The target is NSFL1 cofactor p47 from Percomorphaceae.

Target sequence: MNSLRKRVTPEEFSSCSSFFLFLLLSSSSSSSSSATPELTSAASSAQQDQLDNESQASSLVTLDSSQPVTNIQIRLADGGRLVQRFNYTHRVSDVRQFVVAARPTMAAREFVLMTTFPNKELTDESQTLEQAKLLNAVIVQRLN

Starting nanobody, numbered sequentially along the chain: EVQLVESGGGLVQAGGSLRLSCVASGIINDDNILAWYRQPPGNERDWVATILKGLTFYADSVKGRFTVSRDNAKNTLYLQMNSLEPEDTATYYCWDNNRKIWGQGTLVTVSS

In silico complex, binder last:
Amino acid sequence: MNSLRKRVTPEEFSSCSSFFLFLLLSSSSSSSSSATPELTSAASSAQQDQLDNESQASSLVTLDSSQPVTNIQIRLADGGRLVQRFNYTHRVSDVRQFVVAARPTMAAREFVLMTTFPNKELTDESQTLEQAKLLNAVIVQRLN
Amino acid sequence: EVQLVESGGGLVQAGGSLRLSCVASGIINDDNILAWYRQPPGNERDWVATILKGLTFYADSVKGRFTVSRDNAKNTLYLQMNSLEPEDTATYYCWDNNRKIWGQGTLVTVSS
């Protein structure tokens, strides 16, 4: 079962970003059974889980390359930035689905999608990206 | 306006199972981001599980024991809870992330 790891905690020495200088451990398996590089393996697994989630999120967007395509930059509440292609006829709700799949723990939180310049909440998520004037836009996730 | 109504809660002994249902008064389909939350007595609501199209996601505390699913023909979201522990005692809520609506909750009590 694919599940997101929880966010950084003080005791999460296997997944916390500031504690993960150990990510540089070699994958060379010449090591004895001395107990071991489990910490390195956990850090690598956490990075792989995030990449897997982002890949799954991209696969949710059914792109028809014979129709107009736009790039949307998404600034996530955790500071991440993603760029994803959509058709003009995709809806703001499709962006919401992408965001949740890329960061599933965000389904745990109420959040809104916003524009920049002007800062405006996207309240009608049934609009297409074209109708909402979001072609090549930056969309921001903000936690409530 | 769509409303969500949970059912299936009750008293169960540790190690037991329950299946919760959440029935929507409107159309639920694969485009809806639906989730289960729980609020233990005296605590904040905690995320339990999410279903989004063909993908499911679980909190670490419930992985391998709980399964979220949906039946779009019945506009119903399910939570199958197995190997229940006293720490699973909570009011369980259904959440529609798109519509930003909550159900009223159903109480699950797991006795030791």

Nothing here was measured in a lab: every structure and every outcome is a computed prediction.

## Candidate 1

I33→R/F57→L was predicted to bind far worse than the starting design. The binder's I33, in CDR1, had rested against R96, Q97 and V100 on a target helix, and F57, in CDR2, against the target's loop residue P104. The variant could not be placed reliably, so its contacts are unknown. An arginine facing the target's R96 may have been repelled.

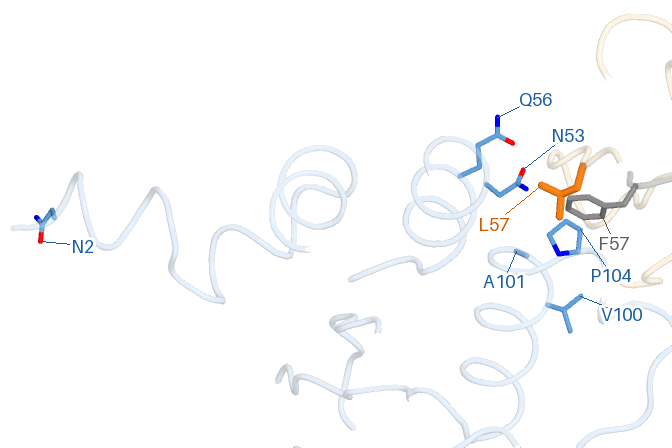
F57→L near target N53, A101 and P104, with the old side chain in gray, the new one in orange and target residues in blue. The close-ups each come from a single predicted structure, whose polar contacts are dashed; only those that persist from model to model count as bonds in the text.

## Candidate 2

With I33→V/W95→F, predicted affinity fell. Valine, a carbon shorter than isoleucine, still reached the target's Q97 and V100 but no longer R96. In CDR3, F95 lay against target E110 as the tryptophan had. The binder shifted and its N97 gained a backbone hydrogen bond to target R96, which perhaps could not make up for the smaller nonpolar side chains.

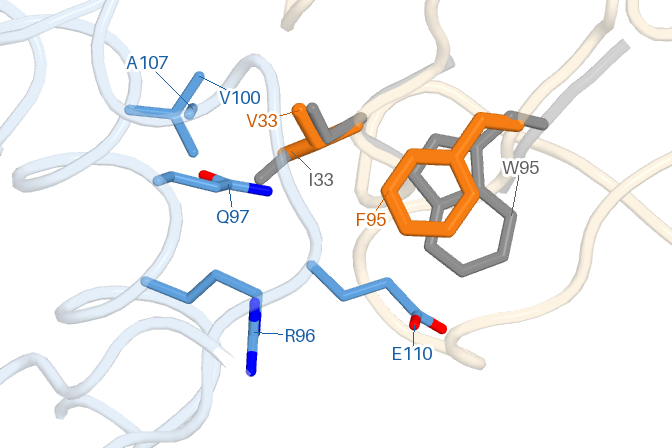
I33→V/W95→F with target R96, Q97, V100 and E110.

## Candidate 3

D31→N/I33→L scored far below the baseline. CDR1 position 31 kept its backbone hydrogen bond to the target's Q97, but L33 touched only V100. As the binder moved, its L52 left target A101 and its N97 lost a hydrogen bond to target R96. Leucine is the same size as isoleucine but branches farther out, so shape may matter here as much as hydrophobicity.

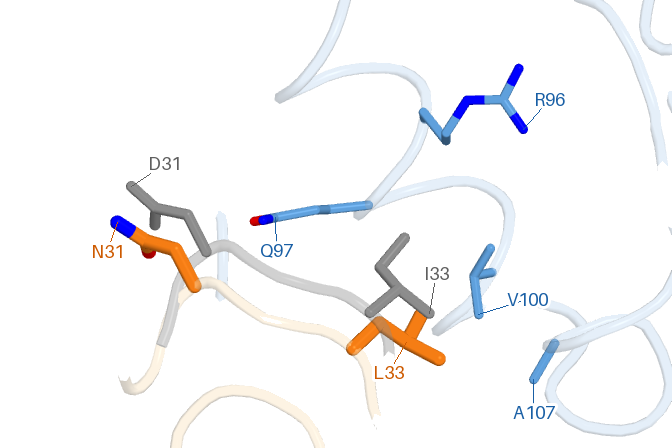
D31→N/I33→L beside target R96, Q97 and V100.

## Candidate 4

L52→V/K53→R, both in CDR2, was predicted to improve binding and became the baseline. V52 retained the target's L60, Q97 and V100 while giving up A101. R53 kept lysine's contact with L60 and hydrogen bond to Q97, and now also lay against Q97, as arginine's broad, flat tip allows.

Elsewhere, the binder's Y37 and T50 gained hydrogen bonds to the backbone of target T105 and P104, respectively, and F57 reached target N53. The pair may have seated the binder more snugly, though neither substitution was tested alone.

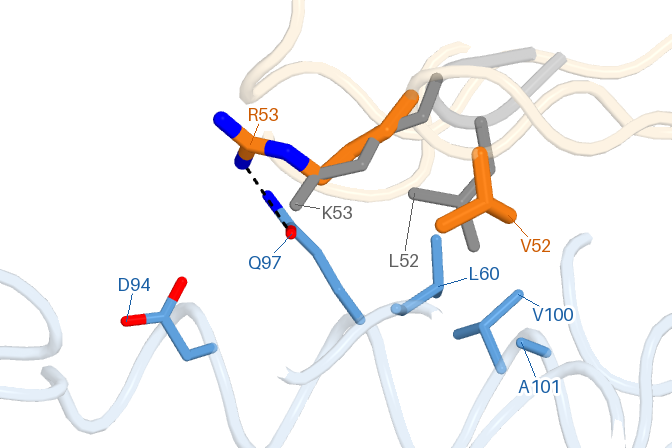
L52→V/K53→R among target L60, D94, Q97, V100 and A101.

## Candidate 5

V52→T/W95→Q was expected to be a much weaker binder. T52 stayed on the target's L60 and hydrogen-bonded to Q97, but lost V100. Q95 preserved the tryptophan's hydrogen bond to the backbone of target A107 without its close fit against A107 and A108. The binder's Y37 and T50 also lost their bonds to T105 and P104. Both substitutions replaced nonpolar surface with polar groups, which probably suited these small hydrophobic target residues poorly.

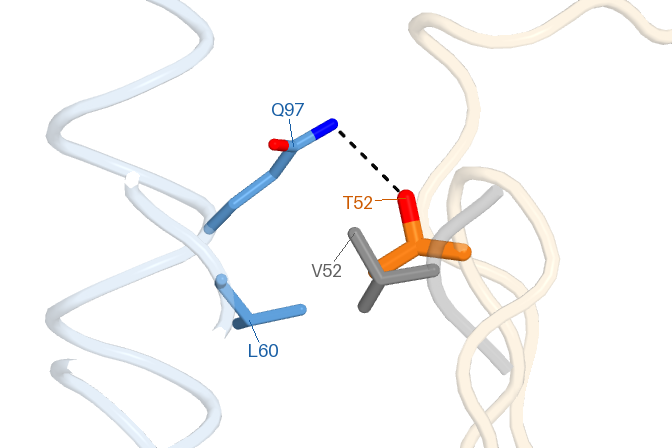
V52→T near target L60 and Q97, with the old binder superimposed on the new pose.

## Candidate 6

Predicted affinity dropped sharply with F57→V/K100→N. The phenylalanine had spanned the target's N53, A101 and P104, whereas valine reached only P104. In CDR3, N100 kept the contact with target E110 and removed a positive charge from beside target R96. Any relief was apparently outweighed, perhaps by the lost ring and by hydrogen bonds that the binder's Y37, T50 and W95 no longer made to the target loop.

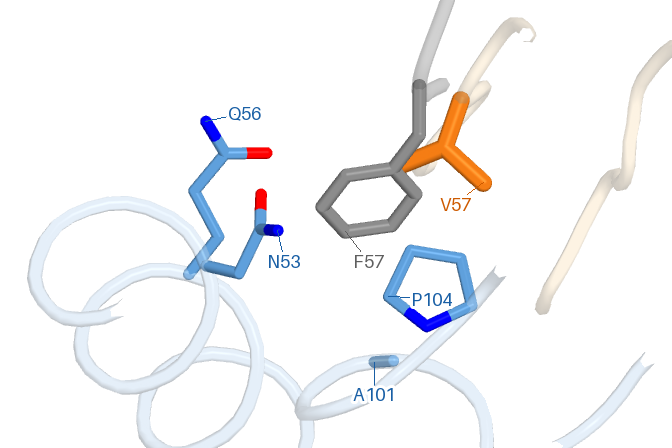
F57→V with target N53, Q56, A101 and P104.

## Candidate 7

R53→L/L55→Y was predicted to impair binding severely. L53 still touched the target's L60, but lost both the side-on contact and the hydrogen bond with Q97. Farther along CDR2, Y55 met target Q56 and L60 just as leucine had. The visible loss was therefore at position 53, where leucine has no polar tip to offer a glutamine, although the bulkier tyrosine may have contributed.

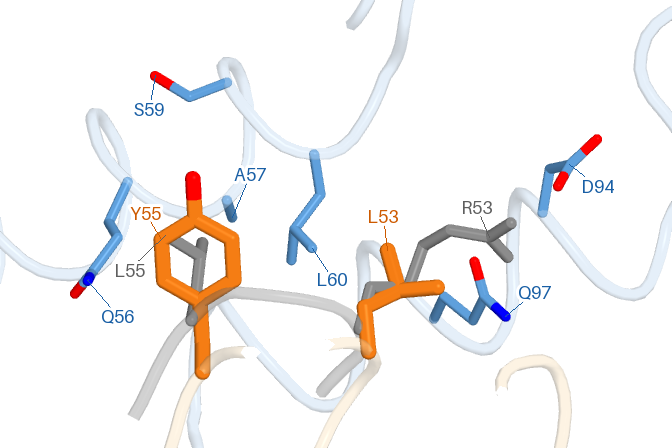
R53→L/L55→Y near target Q56, L60, D94 and Q97.

## Candidate 8

N97→I/K100→Y, both in CDR3, scored well below the baseline. The binder's N97 had hydrogen-bonded to the target's R96 and the backbone of A107. Isoleucine's side chain can do neither and simply leaned on A107. Y100 kept the contact with target E110 without lysine's charge. The binder shifted and its T50 lost the bond to target P104. Depriving R96 of a polar partner was a plausible cost.

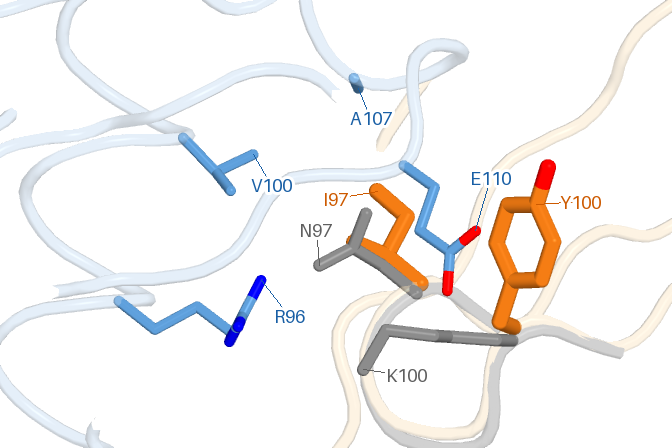
N97→I/K100→Y near target R96, A107 and E110, with the old binder overlaid on the new pose.

## Candidate 9

D30→N/N97→D was expected to be a stronger binder and was carried forward. CDR1 position 30 only grazed the target's Q97, before and after. The binder's D97 replaced asparagine's hydrogen bonds with a salt bridge to target R96, and framework W47 gained contact with target A108.

The gain came even though the binder's Y37 and T50 lost their bonds to T105 and P104, and V52 left target L60. Pairing opposite charges is the likeliest explanation, but its effect was not separated from that of D30→N.

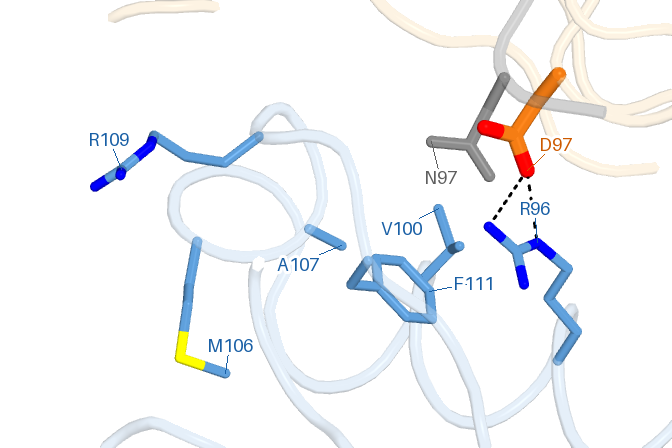
N97→D with target R96, V100, A107 and R109.

## Candidate 10

For R53→S/F57→Y, predicted affinity fell steeply. Serine was too short to do more than brush the target's L60 and Q97, and arginine's hydrogen bond to Q97 disappeared. Y57 stayed against target A101 and P104 and bonded to the A101 backbone, while the shifted binder gained a backbone hydrogen bond between its N30 and target Q97. These additions apparently could not replace a long side chain at 53.

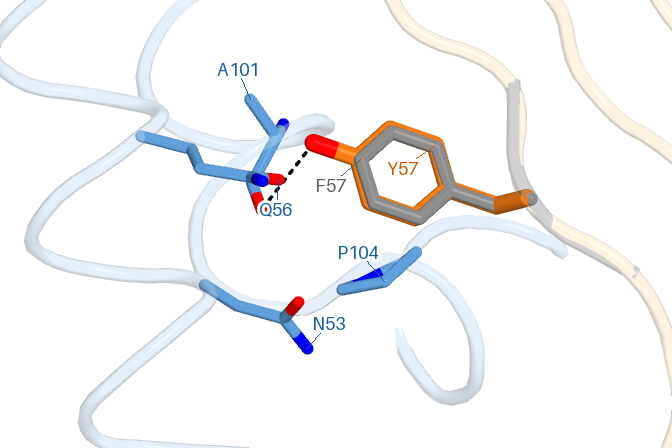
F57→Y near target A101 and P104, with the old binder aligned to the new pose.

## Candidate 11

F57→M/D97→Q was predicted to bind worse. Flexible M57 kept the target's A101 and P104 and reached N53. The binder's new Q97 traded the salt bridge with target R96 for a hydrogen bond, also bonding to the R109 backbone and touching F111.

The binder repositioned: its Y37 bonded to the backbone of target A107, V52 exchanged target V100 for L60, and framework D60 approached the like-charged target D49. Less favorable electrostatics may have outweighed the added contacts.

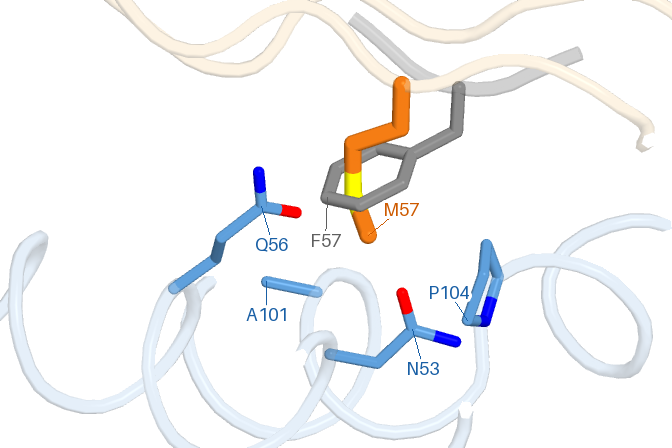
F57→M with target N53, Q56, A101 and P104.

## Candidate 12

I33→V/F57→Y scored far below the baseline. No dependable binding arrangement emerged, so there were no new contacts to set against those of I33 with the target's R96, Q97 and V100, or of F57 with A101 and P104. Each substitution had already appeared in a losing pair, and the fault could lie with either or both.

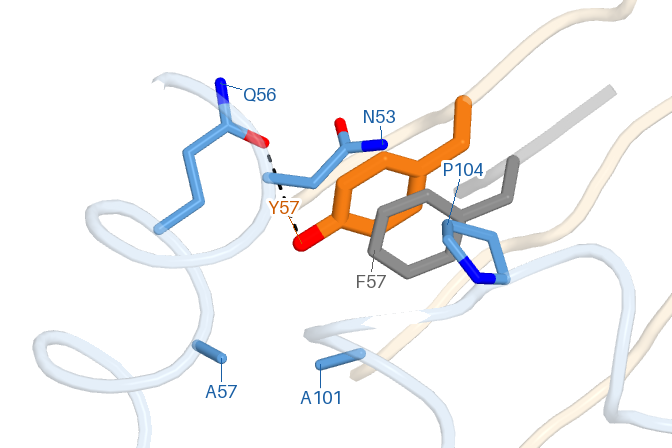
F57→Y near target N53, A101 and P104.

## Candidate 13

I33→L/D97→Y was expected to be a far weaker binder, and its placement on the target was too uncertain to interpret. The binder's I33 and D97 had both engaged target R96, one through nonpolar contact and the other through a salt bridge. Reshaping the first while making the second bulky and neutral may have undone that shared hold.

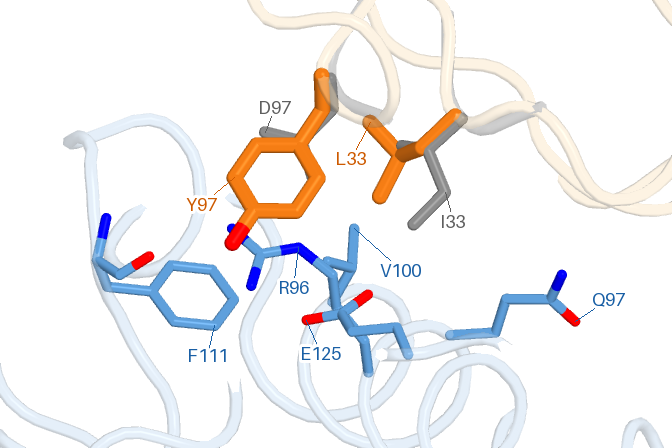
I33→L/D97→Y near target R96, Q97 and V100, with the variant superimposed on the earlier design's pose.

## Candidate 14

Predicted affinity rose with G54→R/R99→Y, which became the baseline. In CDR2, G54 had made no consistent contact, whereas arginine reached the backbone of the target's S59 with a hydrogen bond. CDR3 position 99 had no persistent target partner in either form.

The binder's Y37 gained bonds to the backbone of target T105 and A107, and W47 gave up A108 while bonding to the P104 backbone. Arginine's reach could explain the gain, but an indirect effect of Y99 cannot be excluded.

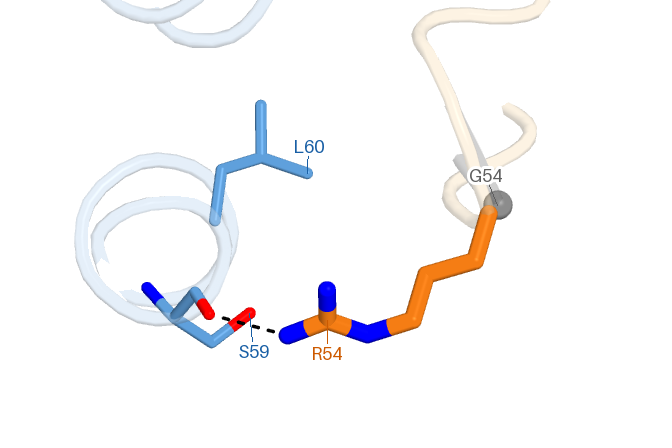
G54→R beside target S59 and L60.

## Candidate 15

R53→P/F57→Y was predicted to bind much worse. In this baseline, the binder's R53 lay along the target's L60 and Q97 and formed a salt bridge with D94. Proline kept only Q97, and Y57 lost target Q56 while retaining N53, A101 and P104. The binder's W47 lost its bond to P104, T50 left A107 and V52 left Q97. Proline removes the charge and restricts the backbone, which may have unsettled CDR2.

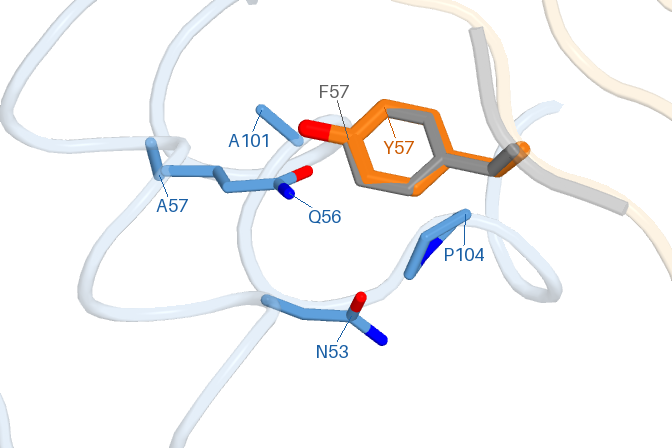
F57→Y with target N53, Q56, A101 and P104.

## Candidate 16

With D31→P/F57→L, predicted binding was greatly impaired. P31 lost the backbone hydrogen bond to the target's Q97, possibly because proline has no amide hydrogen and constrains the loop. L57 kept target Q56, A101 and P104 but not N53. The binder's Y37 exchanged its bonds to target T105 and A107 for one to the P104 backbone, and W47 lost its bond to P104.

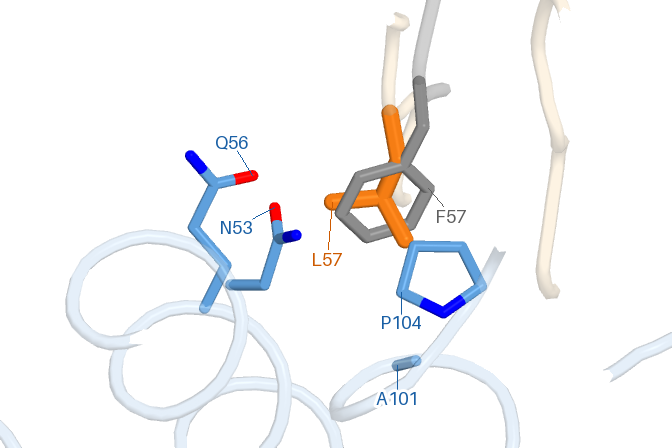
F57→L among target N53, Q56, A101 and P104.

## Candidate 17

T50→L/R53→I scored below the baseline. In CDR2, T50 had touched the target's P104 and A107 and hydrogen-bonded to the P104 backbone. Leucine, lacking the hydroxyl, made only nonpolar contact with V100 and P104. I53 held target L60 and Q97 but gave up the salt bridge to D94. The binder's W47 also lost its bond to P104, and V52 left A101. Hydrophobic contact alone seemed an incomplete replacement for the polar links.

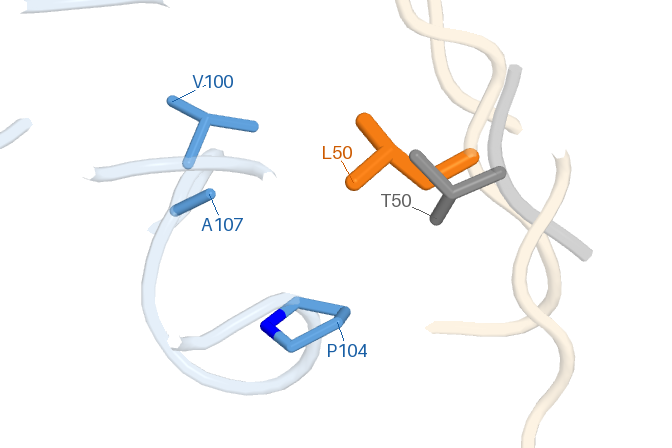
T50→L near target V100, P104 and A107.

## Candidate 18

A35→L/F57→W was expected to be a much weaker binder. CDR1 position 35 only skimmed the target's A107 with either side chain. Despite its larger ring, W57 covered less of the target, keeping A101 and P104 but losing N53 and Q56. The binder's W47 came away from P104, and Y37 lost its bond to T105. The added bulk at either position may have crowded neighboring framework residues.

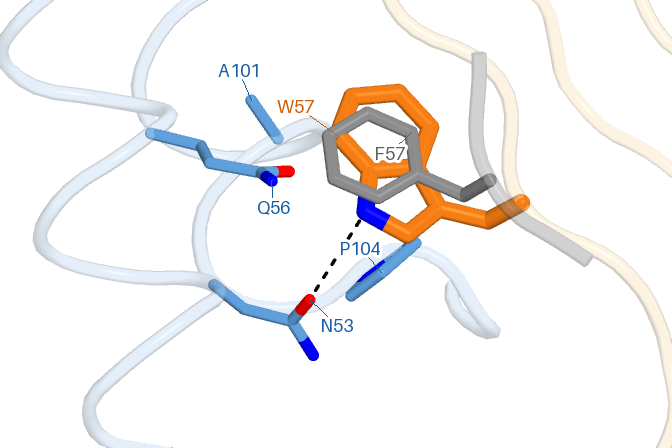
F57→W with target N53, Q56, A101 and P104.

## The best design and what the target wants

Candidate 14 was the best overall, with a confidently modelled interface, and was predicted to bind far better than the start. It carried D30→N/L52→V/K53→R/G54→R/N97→D/R99→Y.

Final sequence: EVQLVESGGGLVQAGGSLRLSCVASGIINNDNILAWYRQPPGNERDWVATIVRRLTFYADSVKGRFTVSRDNAKNTLYLQMNSLEPEDTATYYCWDDNYKIWGQGTLVTVSS

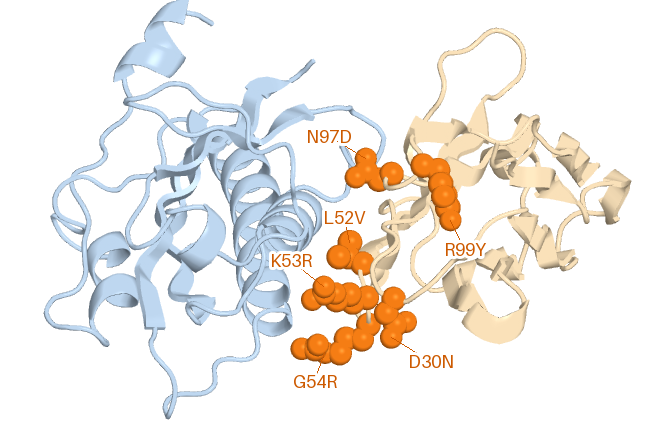
The whole final complex, with the target in pale blue, the binder in pale orange and side chains that differ from the start as orange spheres.

Since substitutions always came in pairs, preferences at single positions are inferences. The predictions favor a nonpolar core at binder positions 33, 52, 55 and 57, covering the target's helices around L60, V100 and A101 and extending to P104. Isoleucine was favored at 33, compact valine at 52, leucine at 55 and phenylalanine at 57. Every candidate that replaced I33 or F57 scored below its baseline, even with conservative choices.

Around that core, the predictions favor complementary charges and long polar side chains: the binder's D97 against target R96, R53 along target Q97 and out to D94, and R54 reaching the S59 backbone. The target's loop from P104 to A108 offers backbone hydrogen bonds, met by the binder's Y37, W47, T50 and W95, whose rings or methyl group also supply nonpolar contact.

The predictions argue against short or purely hydrophobic residues at binder position 53, losing the negative charge at 97, polar replacements at 52 and 95, proline at 31 or 53, and extra bulk at 35 and 57. Like charges remained between binder K100 and target R96 and between binder D60 and target D49, but no candidate showed that removing either would help.